# Designing an antibody against a DUF5071 protein

The target is a DUF5071 domain-containing protein from Bacillales.

Target sequence: MIKKMDRAQVLPLLPSLLEWIQDMNWPVARGVLELLLTFPEEIVPHVQNVLTLSDDDSWKYFILNHLVNYLPLESRMQFKEYLTRVAEAPTESELYEELNEIAKEILDTI

Starting antibody Fv, numbered sequentially along each chain: VH: QVQLQQPGSELVRPGASVKLSCKASGYSLKYRFIHWVKQRPGQGLEWIGNIFASDGDTNYNEKFKRKATLTVDTSSNTAYMELSSLTSEDSAVYFCTVGLRAYWGQGTSVTVSS VL: DVVMTQTPLSLPVSLGDQASISCRSSQSLQSPIGPILLHWYLQKPGQSPKLLIYKVSNRASGVPDRFSGSGSGTDFTLKISRVEAEDLGVYFCSQTDWDSATFGGGTKLEIK

Every complex described here is a computed model, and every binding outcome is a prediction rather than a measurement.

## Round 1

Heavy-chain S28L/R101Q with light-chain I33L ranks far worse than the starting design, which remains the incumbent. Before the change, heavy-chain Arg101 in CDR-H3 forms a salt bridge with the target's Glu105, Ser28 in CDR-H1 grazes target Tyr96 and Glu97, and light-chain Ile33 in CDR-L1 rests against target Leu37. The variant cannot be placed reliably on the target. Losing the positive charge is a plausible cause, but the substitutions cannot be separated.

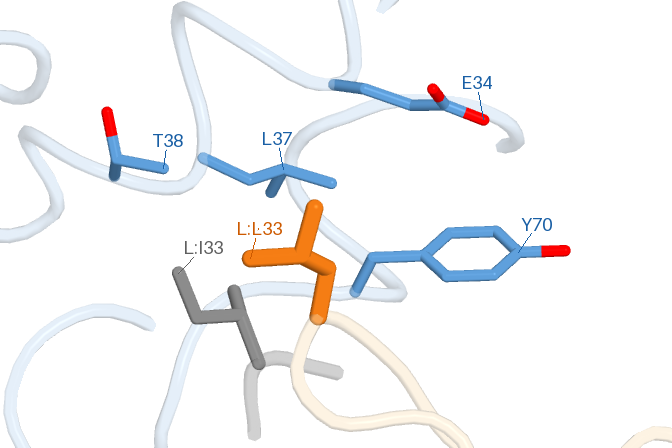
Light-chain I33L near target Glu34, Leu37 and Tyr70, with the old side chain gray, the new one orange and target residues blue. Here and below, any dashes link polar atoms that lie close in one sampled model; some don't hold up in repeat predictions, and the text doesn't count them.

## Round 2

Heavy-chain R101K alone is predicted to be advantageous and becomes the incumbent. Lysine keeps the salt bridge to target Glu105 and adds a hydrogen bond to target Asn65. Its compact charged tip may fit between these helical residues more easily than arginine's broad guanidinium group.

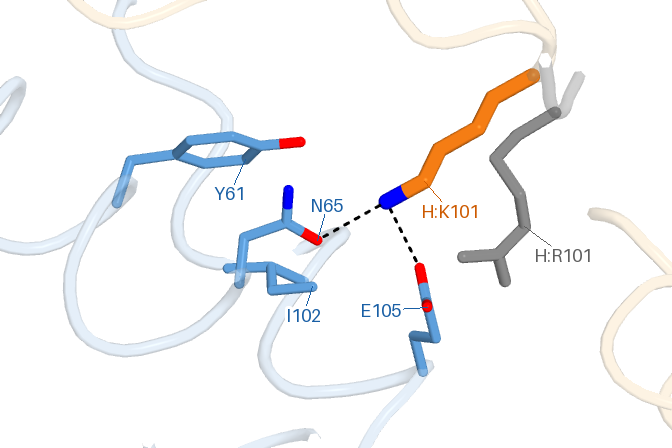
Heavy-chain R101K with target Tyr61, Asn65, Ile102 and Glu105.

## Round 3

With heavy-chain R32N/F52Y and light-chain N58D, predicted binding is much weaker, and the set is dropped. Arg32 in CDR-H1 lies against the target's Tyr61 and grips Glu97 through a salt bridge and a backbone hydrogen bond. The shorter, neutral asparagine only hydrogen-bonds to Tyr61, which probably costs an anchor. In CDR-H2, Tyr52 keeps phenylalanine's contacts with target Trp26 and Phe62. In CDR-L2, Asp58 touches target Thr109 but brings negative charge toward an acidic stretch.

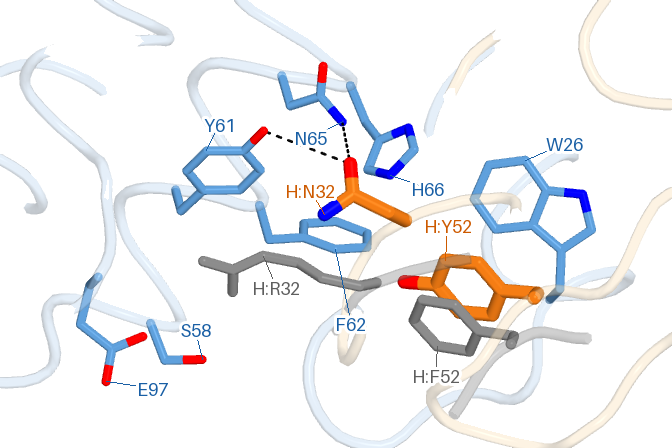
Heavy-chain R32N/F52Y with target Trp26, Tyr61, Phe62 and Glu97.

## Round 4

Heavy-chain Y31H/F33L plus light-chain G34M ranks far below the incumbent. In CDR-H1, His31 still meets target Ser58, Trp59 and Phe62, while Leu33 keeps target Trp26 but loses His66. In CDR-L1, Met34 touches target Leu37 and Tyr70, but glycine's backbone hydrogen bond to Tyr70 is gone. Reduced aromatic surface or a less accommodating light-chain loop could each be responsible.

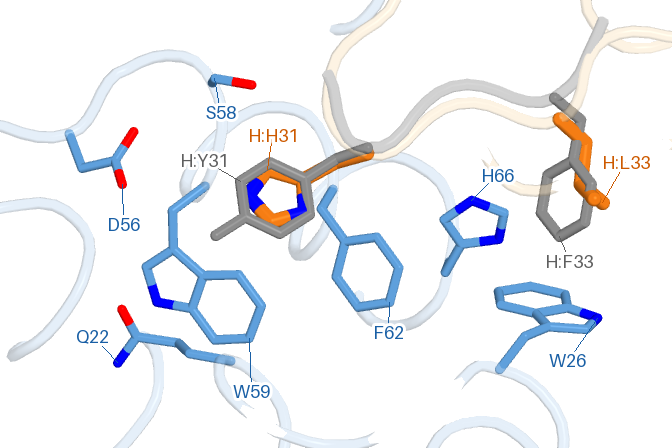
Heavy-chain Y31H/F33L with target Trp26, Ser58, Trp59, Phe62 and His66.

## Round 5

Heavy-chain G26A/D55Y with light-chain L37Q ranks better, and all three substitutions carry forward. In CDR-H2, Tyr55 spreads across the target's Asp23, Met24 and Asn25 and hydrogen-bonds to the Gln22 backbone. Heavy-chain Asp57 takes over Asp55's hydrogen bond to the backbone of target Trp26. Ala26 in CDR-H1 only skims target Tyr96, as glycine did, and Gln37 in CDR-L1 stays against target Tyr70. The most visible changes surround position 55, though that does not establish the source of the gain.

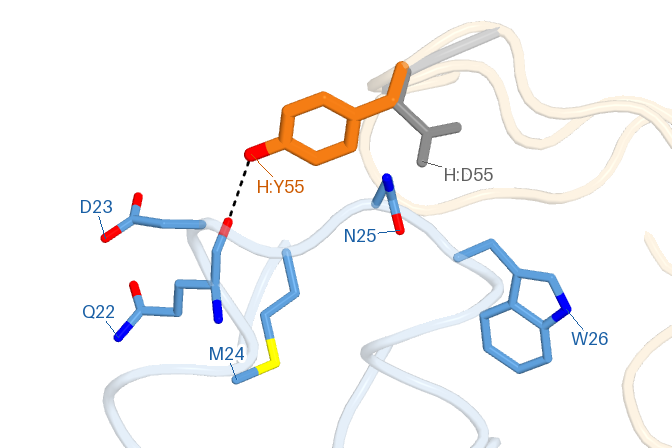
Heavy-chain D55Y with target Gln22, Asp23, Met24, Asn25 and Trp26.

## Round 6

Heavy-chain A26G/R32N and light-chain W98Y together are predicted to be severely damaging, so the incumbent stays. Trp98 in CDR-L3 normally covers a broad target patch that includes Trp26, Arg30, Leu33, His66 and Tyr70. Shrinking that ring while removing Arg32's salt bridge to target Glu97 may undermine both sites, whereas position 26 has little contact to lose. The modeled complex is too uncertain to show new contacts.

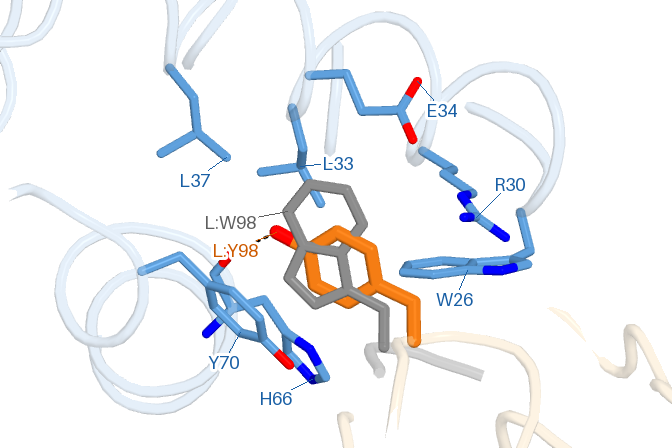
Light-chain W98Y with target Trp26, Arg30, Leu33, His66 and Tyr70.

## Round 7

Predicted binding is stronger with heavy-chain F52Y and light-chain I33L/Y54N, giving a new incumbent. Tyr52 preserves the aromatic contacts with target Trp26 and Phe62. Leu33 keeps target Leu37 but leaves Pro72, and Asn54 in the light-chain framework stays against target Glu105 while giving up Asp108. Elsewhere, light-chain Trp98 regains a hydrogen bond to target Tyr70, but the contacts offer no clear explanation. F52Y and I33L both appeared in poorly ranked sets earlier, so a combination's result need not apply to each member.

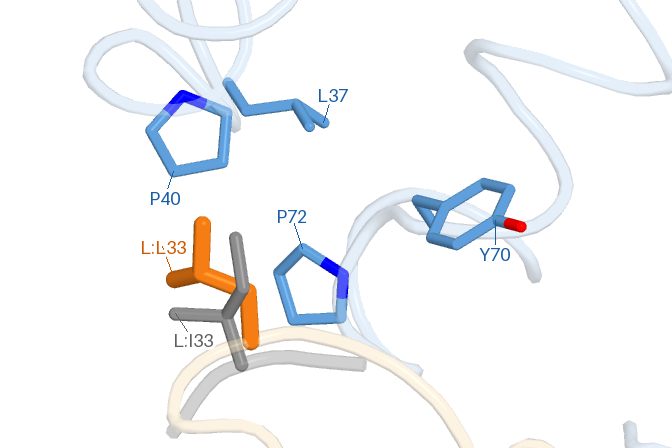
Light-chain I33L with target Leu37, Pro40, Tyr70 and Pro72.

## Round 8

Heavy-chain G99D leaves the ranking about the same and is not adopted. Gly99 in CDR-H3 has no consistent target contact, and aspartate only brushes the target's Tyr61 and Asn65. There appears to be room for a side chain here, but little for this one to do.

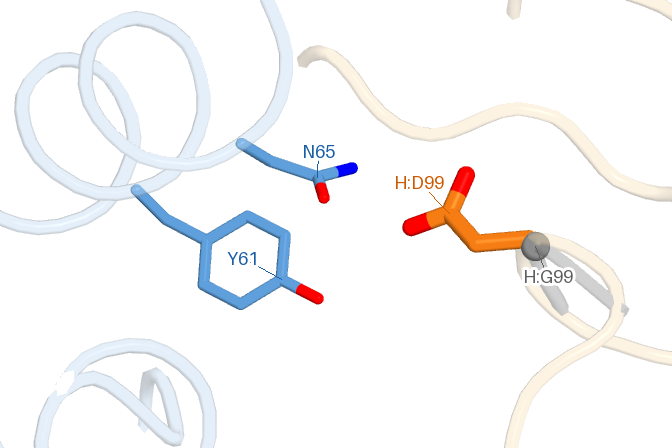
Heavy-chain G99D with target Tyr61 and Asn65.

## Round 9

Heavy-chain A26G/Y52F/K101R restores three starting residues and ranks worse, leaving the incumbent in place. Gly26 lacks alanine's backbone hydrogen bond to target Tyr96, while Phe52 keeps the same aromatic partners. Arg101 reaches both target Asn65 and Glu105, just as lysine does. The result agrees with the preference for lysine in round 2, but suggests that the Asn65 bond alone does not explain it.

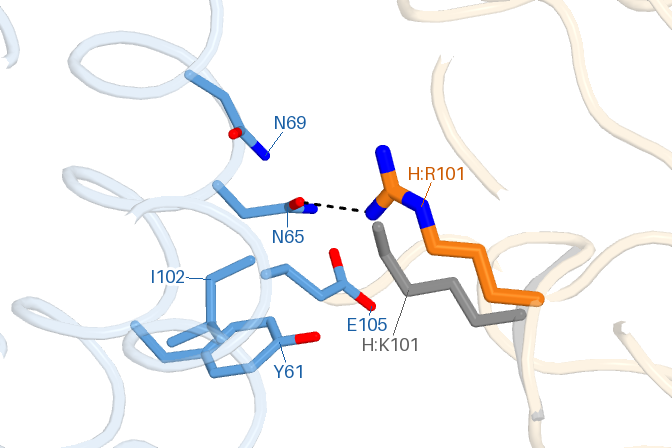
Heavy-chain K101R with target Tyr61, Asn65, Asn69 and Glu105.

## Round 10

Heavy-chain Y27A is predicted to be tolerated, with no real change in rank, and tyrosine stays. The CDR-H1 ring lies against target Tyr96 and Glu98 and hydrogen-bonds to Glu98, whereas alanine hardly reaches either. The backbone of heavy-chain Val2 picks up a bond to Glu98, perhaps compensating. A well-connected side chain can still be dispensable.

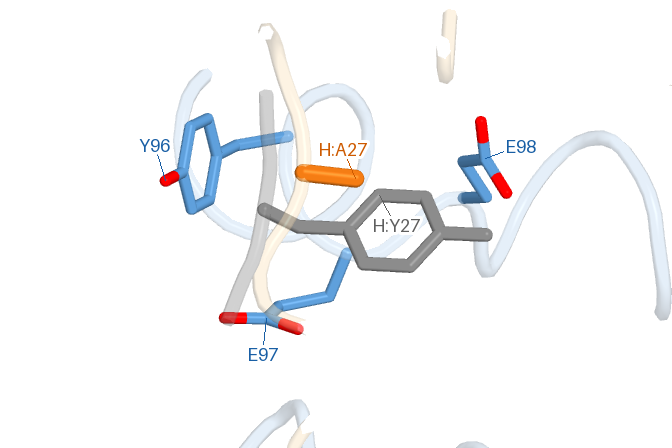
Heavy-chain Y27A with target Tyr96, Glu97 and Glu98.

## Round 11

Heavy-chain K101S with light-chain P35Q/W98M ranks far worse and is discarded. Serine loses lysine's links to target Asn65 and Glu105. Met98 retains part of tryptophan's patch but loses target Glu34, Leu37 and His66, along with the hydrogen bond to Tyr70. In CDR-L1, Gln35 adds hydrogen bonds to target Arg76 and the Asn69 backbone. These apparently cannot offset the loss of a charge and a large ring.

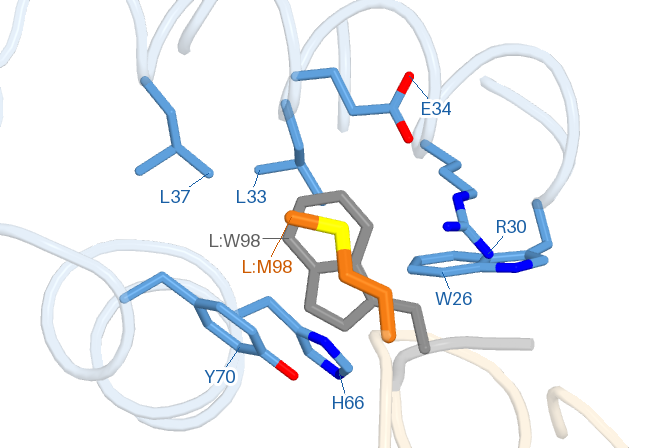
Light-chain W98M with target Trp26, Arg30, Glu34, Leu37, His66 and Tyr70.

## Round 12

Heavy-chain Y55A/G99D with light-chain A60K/S61T ranks better and takes over as the incumbent. The antibody shifts on the target, and CDR-L2 engages the helix carrying Glu101. Lys60 forms a salt bridge with that glutamate, where alanine had no lasting contact. Thr61 hydrogen-bonds to target Glu101 and Lys104, which serine only approached. Heavy-chain Ala55 keeps just target Asn25, and Asp99 remains marginal. The new CDR-L2 contacts are the likeliest benefit, although neither light-chain substitution is tested alone.

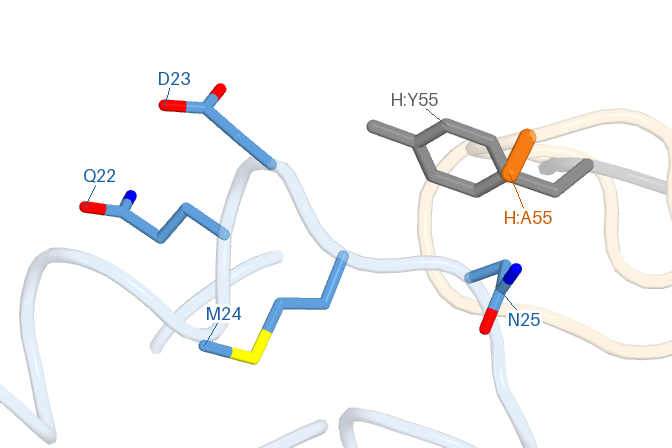
Heavy-chain Y55A with target Gln22, Asp23, Met24 and Asn25.

## Round 13

Predicted binding is essentially unchanged by heavy-chain Y31W, so Tyr31 is retained. Tryptophan covers the same target residues, Gln22, Ser58, Trp59 and Phe62, and extends to Asp56. Its hydrogen bond goes to the Gln22 backbone. Heavy-chain Tyr52 meanwhile loses contact with target Phe62, which may cancel any benefit from the larger ring.

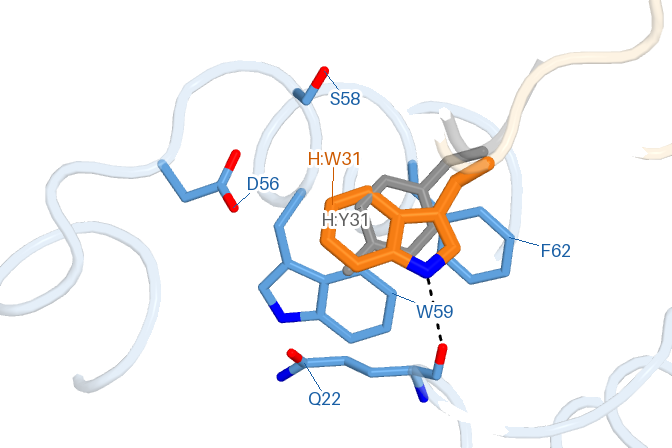
Heavy-chain Y31W with target Gln22, Asp56, Ser58, Trp59 and Phe62.

## Round 14

Heavy-chain R32Y/Y103H plus light-chain T61Y is predicted to be strongly damaging and is not kept. Tyr32 still leans on target Tyr61 but cannot replace arginine's salt bridges, which in the incumbent reach both Glu97 and Glu98. In CDR-H3, His103 trades a hydrogen bond to the target's Tyr96 backbone for one to Glu98. Light-chain Tyr61 loses threonine's hold on target Glu101 and Lys104, and the pose moves. The lost polar contacts probably matter more than the added rings.

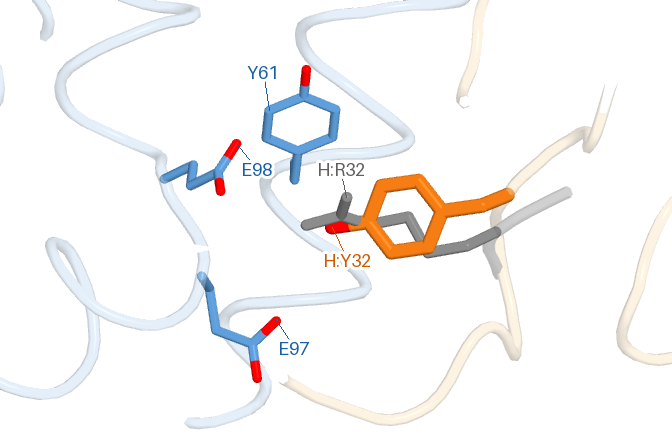
Heavy-chain R32Y with target Tyr61, Glu97 and Glu98.

## Round 15

Heavy-chain R32N with light-chain N58D/T61S falls far below the incumbent in rank. Asn32 gives up the salt bridges and scarcely reaches target Tyr61. Ser61 loses threonine's hydrogen bonds, and Asp58 sits against target Asp108 in place of Glu105, bringing like charges together as the antibody shifts. Arg32 is again implicated, though every replacement so far has come with other plausible liabilities.

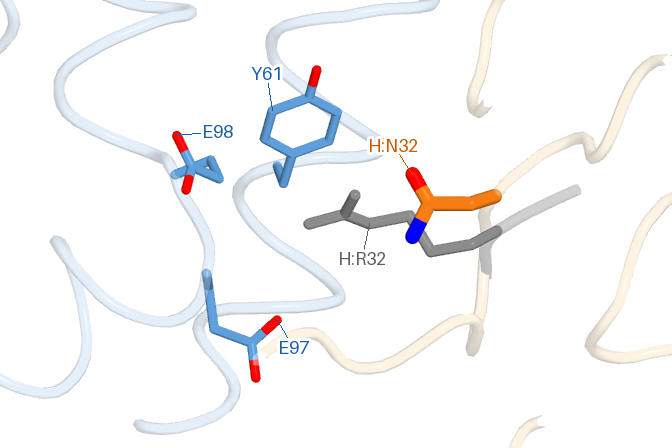
Heavy-chain R32N with target Tyr61, Glu97 and Glu98.

## Round 16

Heavy-chain Y27L/S28G with light-chain T61I ranks about level, and the incumbent stands. Leu27 keeps target Glu97 but loses Tyr96, while Gly28 preserves the backbone hydrogen bond to Glu97. Ile61 retains its backbone bond to target Glu101 and replaces threonine's side-chain hydrogen bonds with close contact along Asn100, Glu101 and Lys104. Threonine and isoleucine are both beta-branched, so shape may matter more here than a hydroxyl.

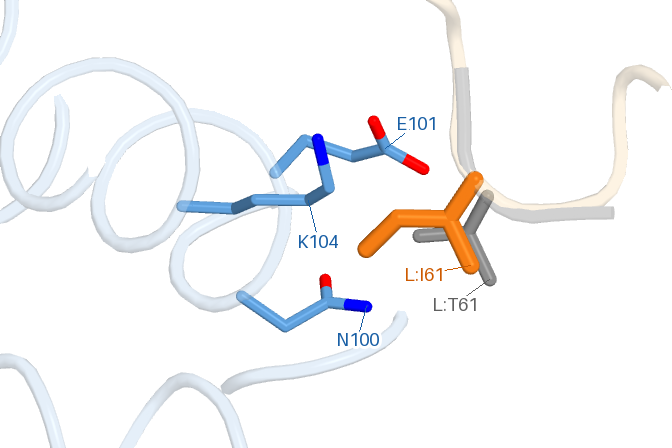
Light-chain T61I with target Asn100, Glu101 and Lys104.

## Round 17

Light-chain Q37V is predicted to be tolerated but no better, so glutamine remains. Valine loses the hydrogen bond to target Tyr70 and finds no stable partner. Heavy-chain Lys101, meanwhile, recovers its salt bridge to target Glu105 and bonds to target Tyr61. The Gln37 bond seems either minor or readily compensated.

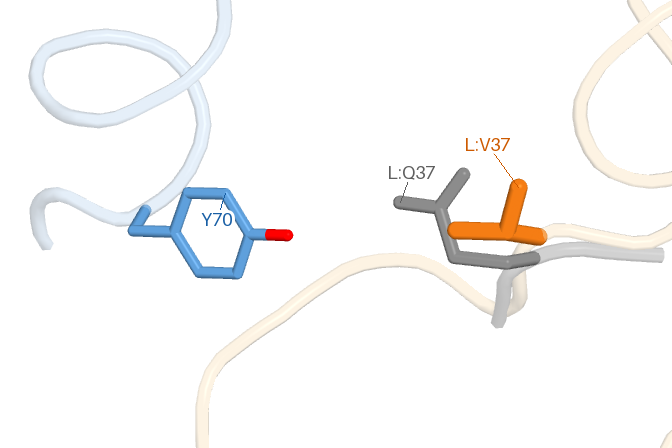
Light-chain Q37V with target Tyr70.

## Round 18

With heavy-chain D57V alone, predicted binding is far weaker, and the substitution is rejected. Valine still touches target Asn25 but cannot make aspartate's hydrogen bond to the Trp26 backbone. Heavy-chain Tyr52 also loses Asn25. Asp57 probably secures CDR-H2 where the target's loop enters a helix, a place where exposed backbone NH groups suit a carboxylate.

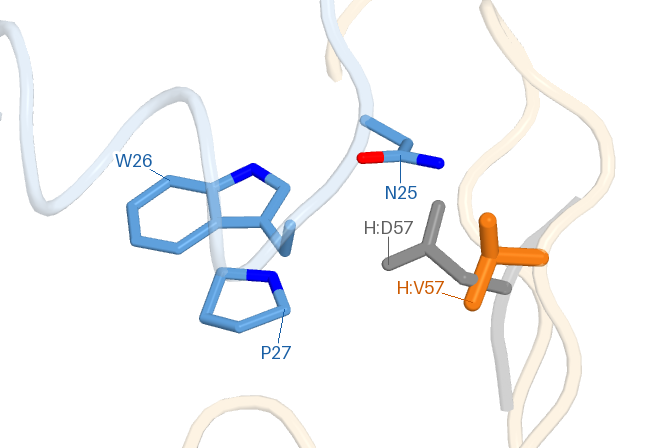
Heavy-chain D57V with target Asn25, Trp26 and Pro27.

## The best design

The round 12 design is the overall best. It ranks far better than the start, with a confidently modeled interface, and carries heavy-chain G26A/F52Y/D55A/G99D/R101K and light-chain I33L/L37Q/Y54N/A60K/S61T.

Final sequence: VH: QVQLQQPGSELVRPGASVKLSCKASAYSLKYRFIHWVKQRPGQGLEWIGNIYASAGDTNYNEKFKRKATLTVDTSSNTAYMELSSLTSEDSAVYFCTVDLKAYWGQGTSVTVSS VL: DVVMTQTPLSLPVSLGDQASISCRSSQSLQSPLGPIQLHWYLQKPGQSPKLLINKVSNRKTGVPDRFSGSGSGTDFTLKISRVEAEDLGVYFCSQTDWDSATFGGGTKLEIK

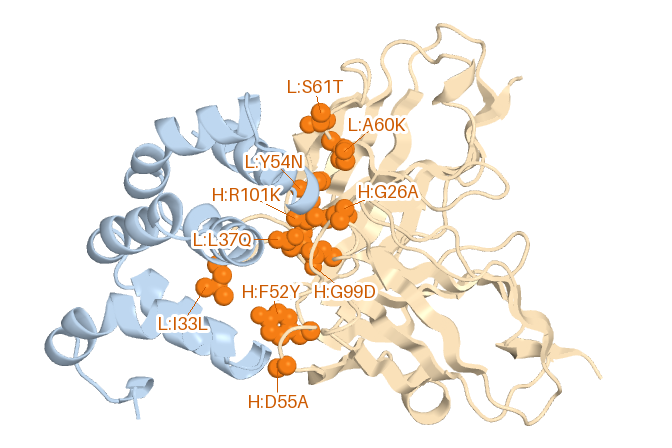
The whole final complex, with the target pale blue, the antibody pale orange and side chains that differ from the start as orange spheres.

## What this target wants

The predictions favor positive charge facing the target's acidic residues: heavy-chain Arg32 at Glu97 and Glu98, light-chain Lys60 at Glu101, and light-chain Lys55 at Glu105. Lysine is also preferred at heavy-chain 101, although its salt bridge is absent from the final model.

They favor large aromatics around target Trp26 and Phe62, supplied by heavy-chain Tyr31, Phe33 and Tyr52 and light-chain Trp98. Tryptophan serves about equally well at heavy-chain 31. Beside this cluster, heavy-chain 57 appears to need a hydrogen-bond acceptor such as aspartate for the target's Trp26 backbone. Light-chain 61 seems to suit a beta-branched residue, while heavy-chain 27 and 99 and light-chain 37 allow some freedom.

The clearest thing to avoid is replacing heavy-chain Asp57 with a nonpolar residue such as valine. On evidence from combined substitutions only, the predictions also disfavor removing the charge at heavy-chain 32 or 101, shrinking heavy-chain Tyr31, Phe33 or light-chain Trp98, and placing an acid at light-chain 58.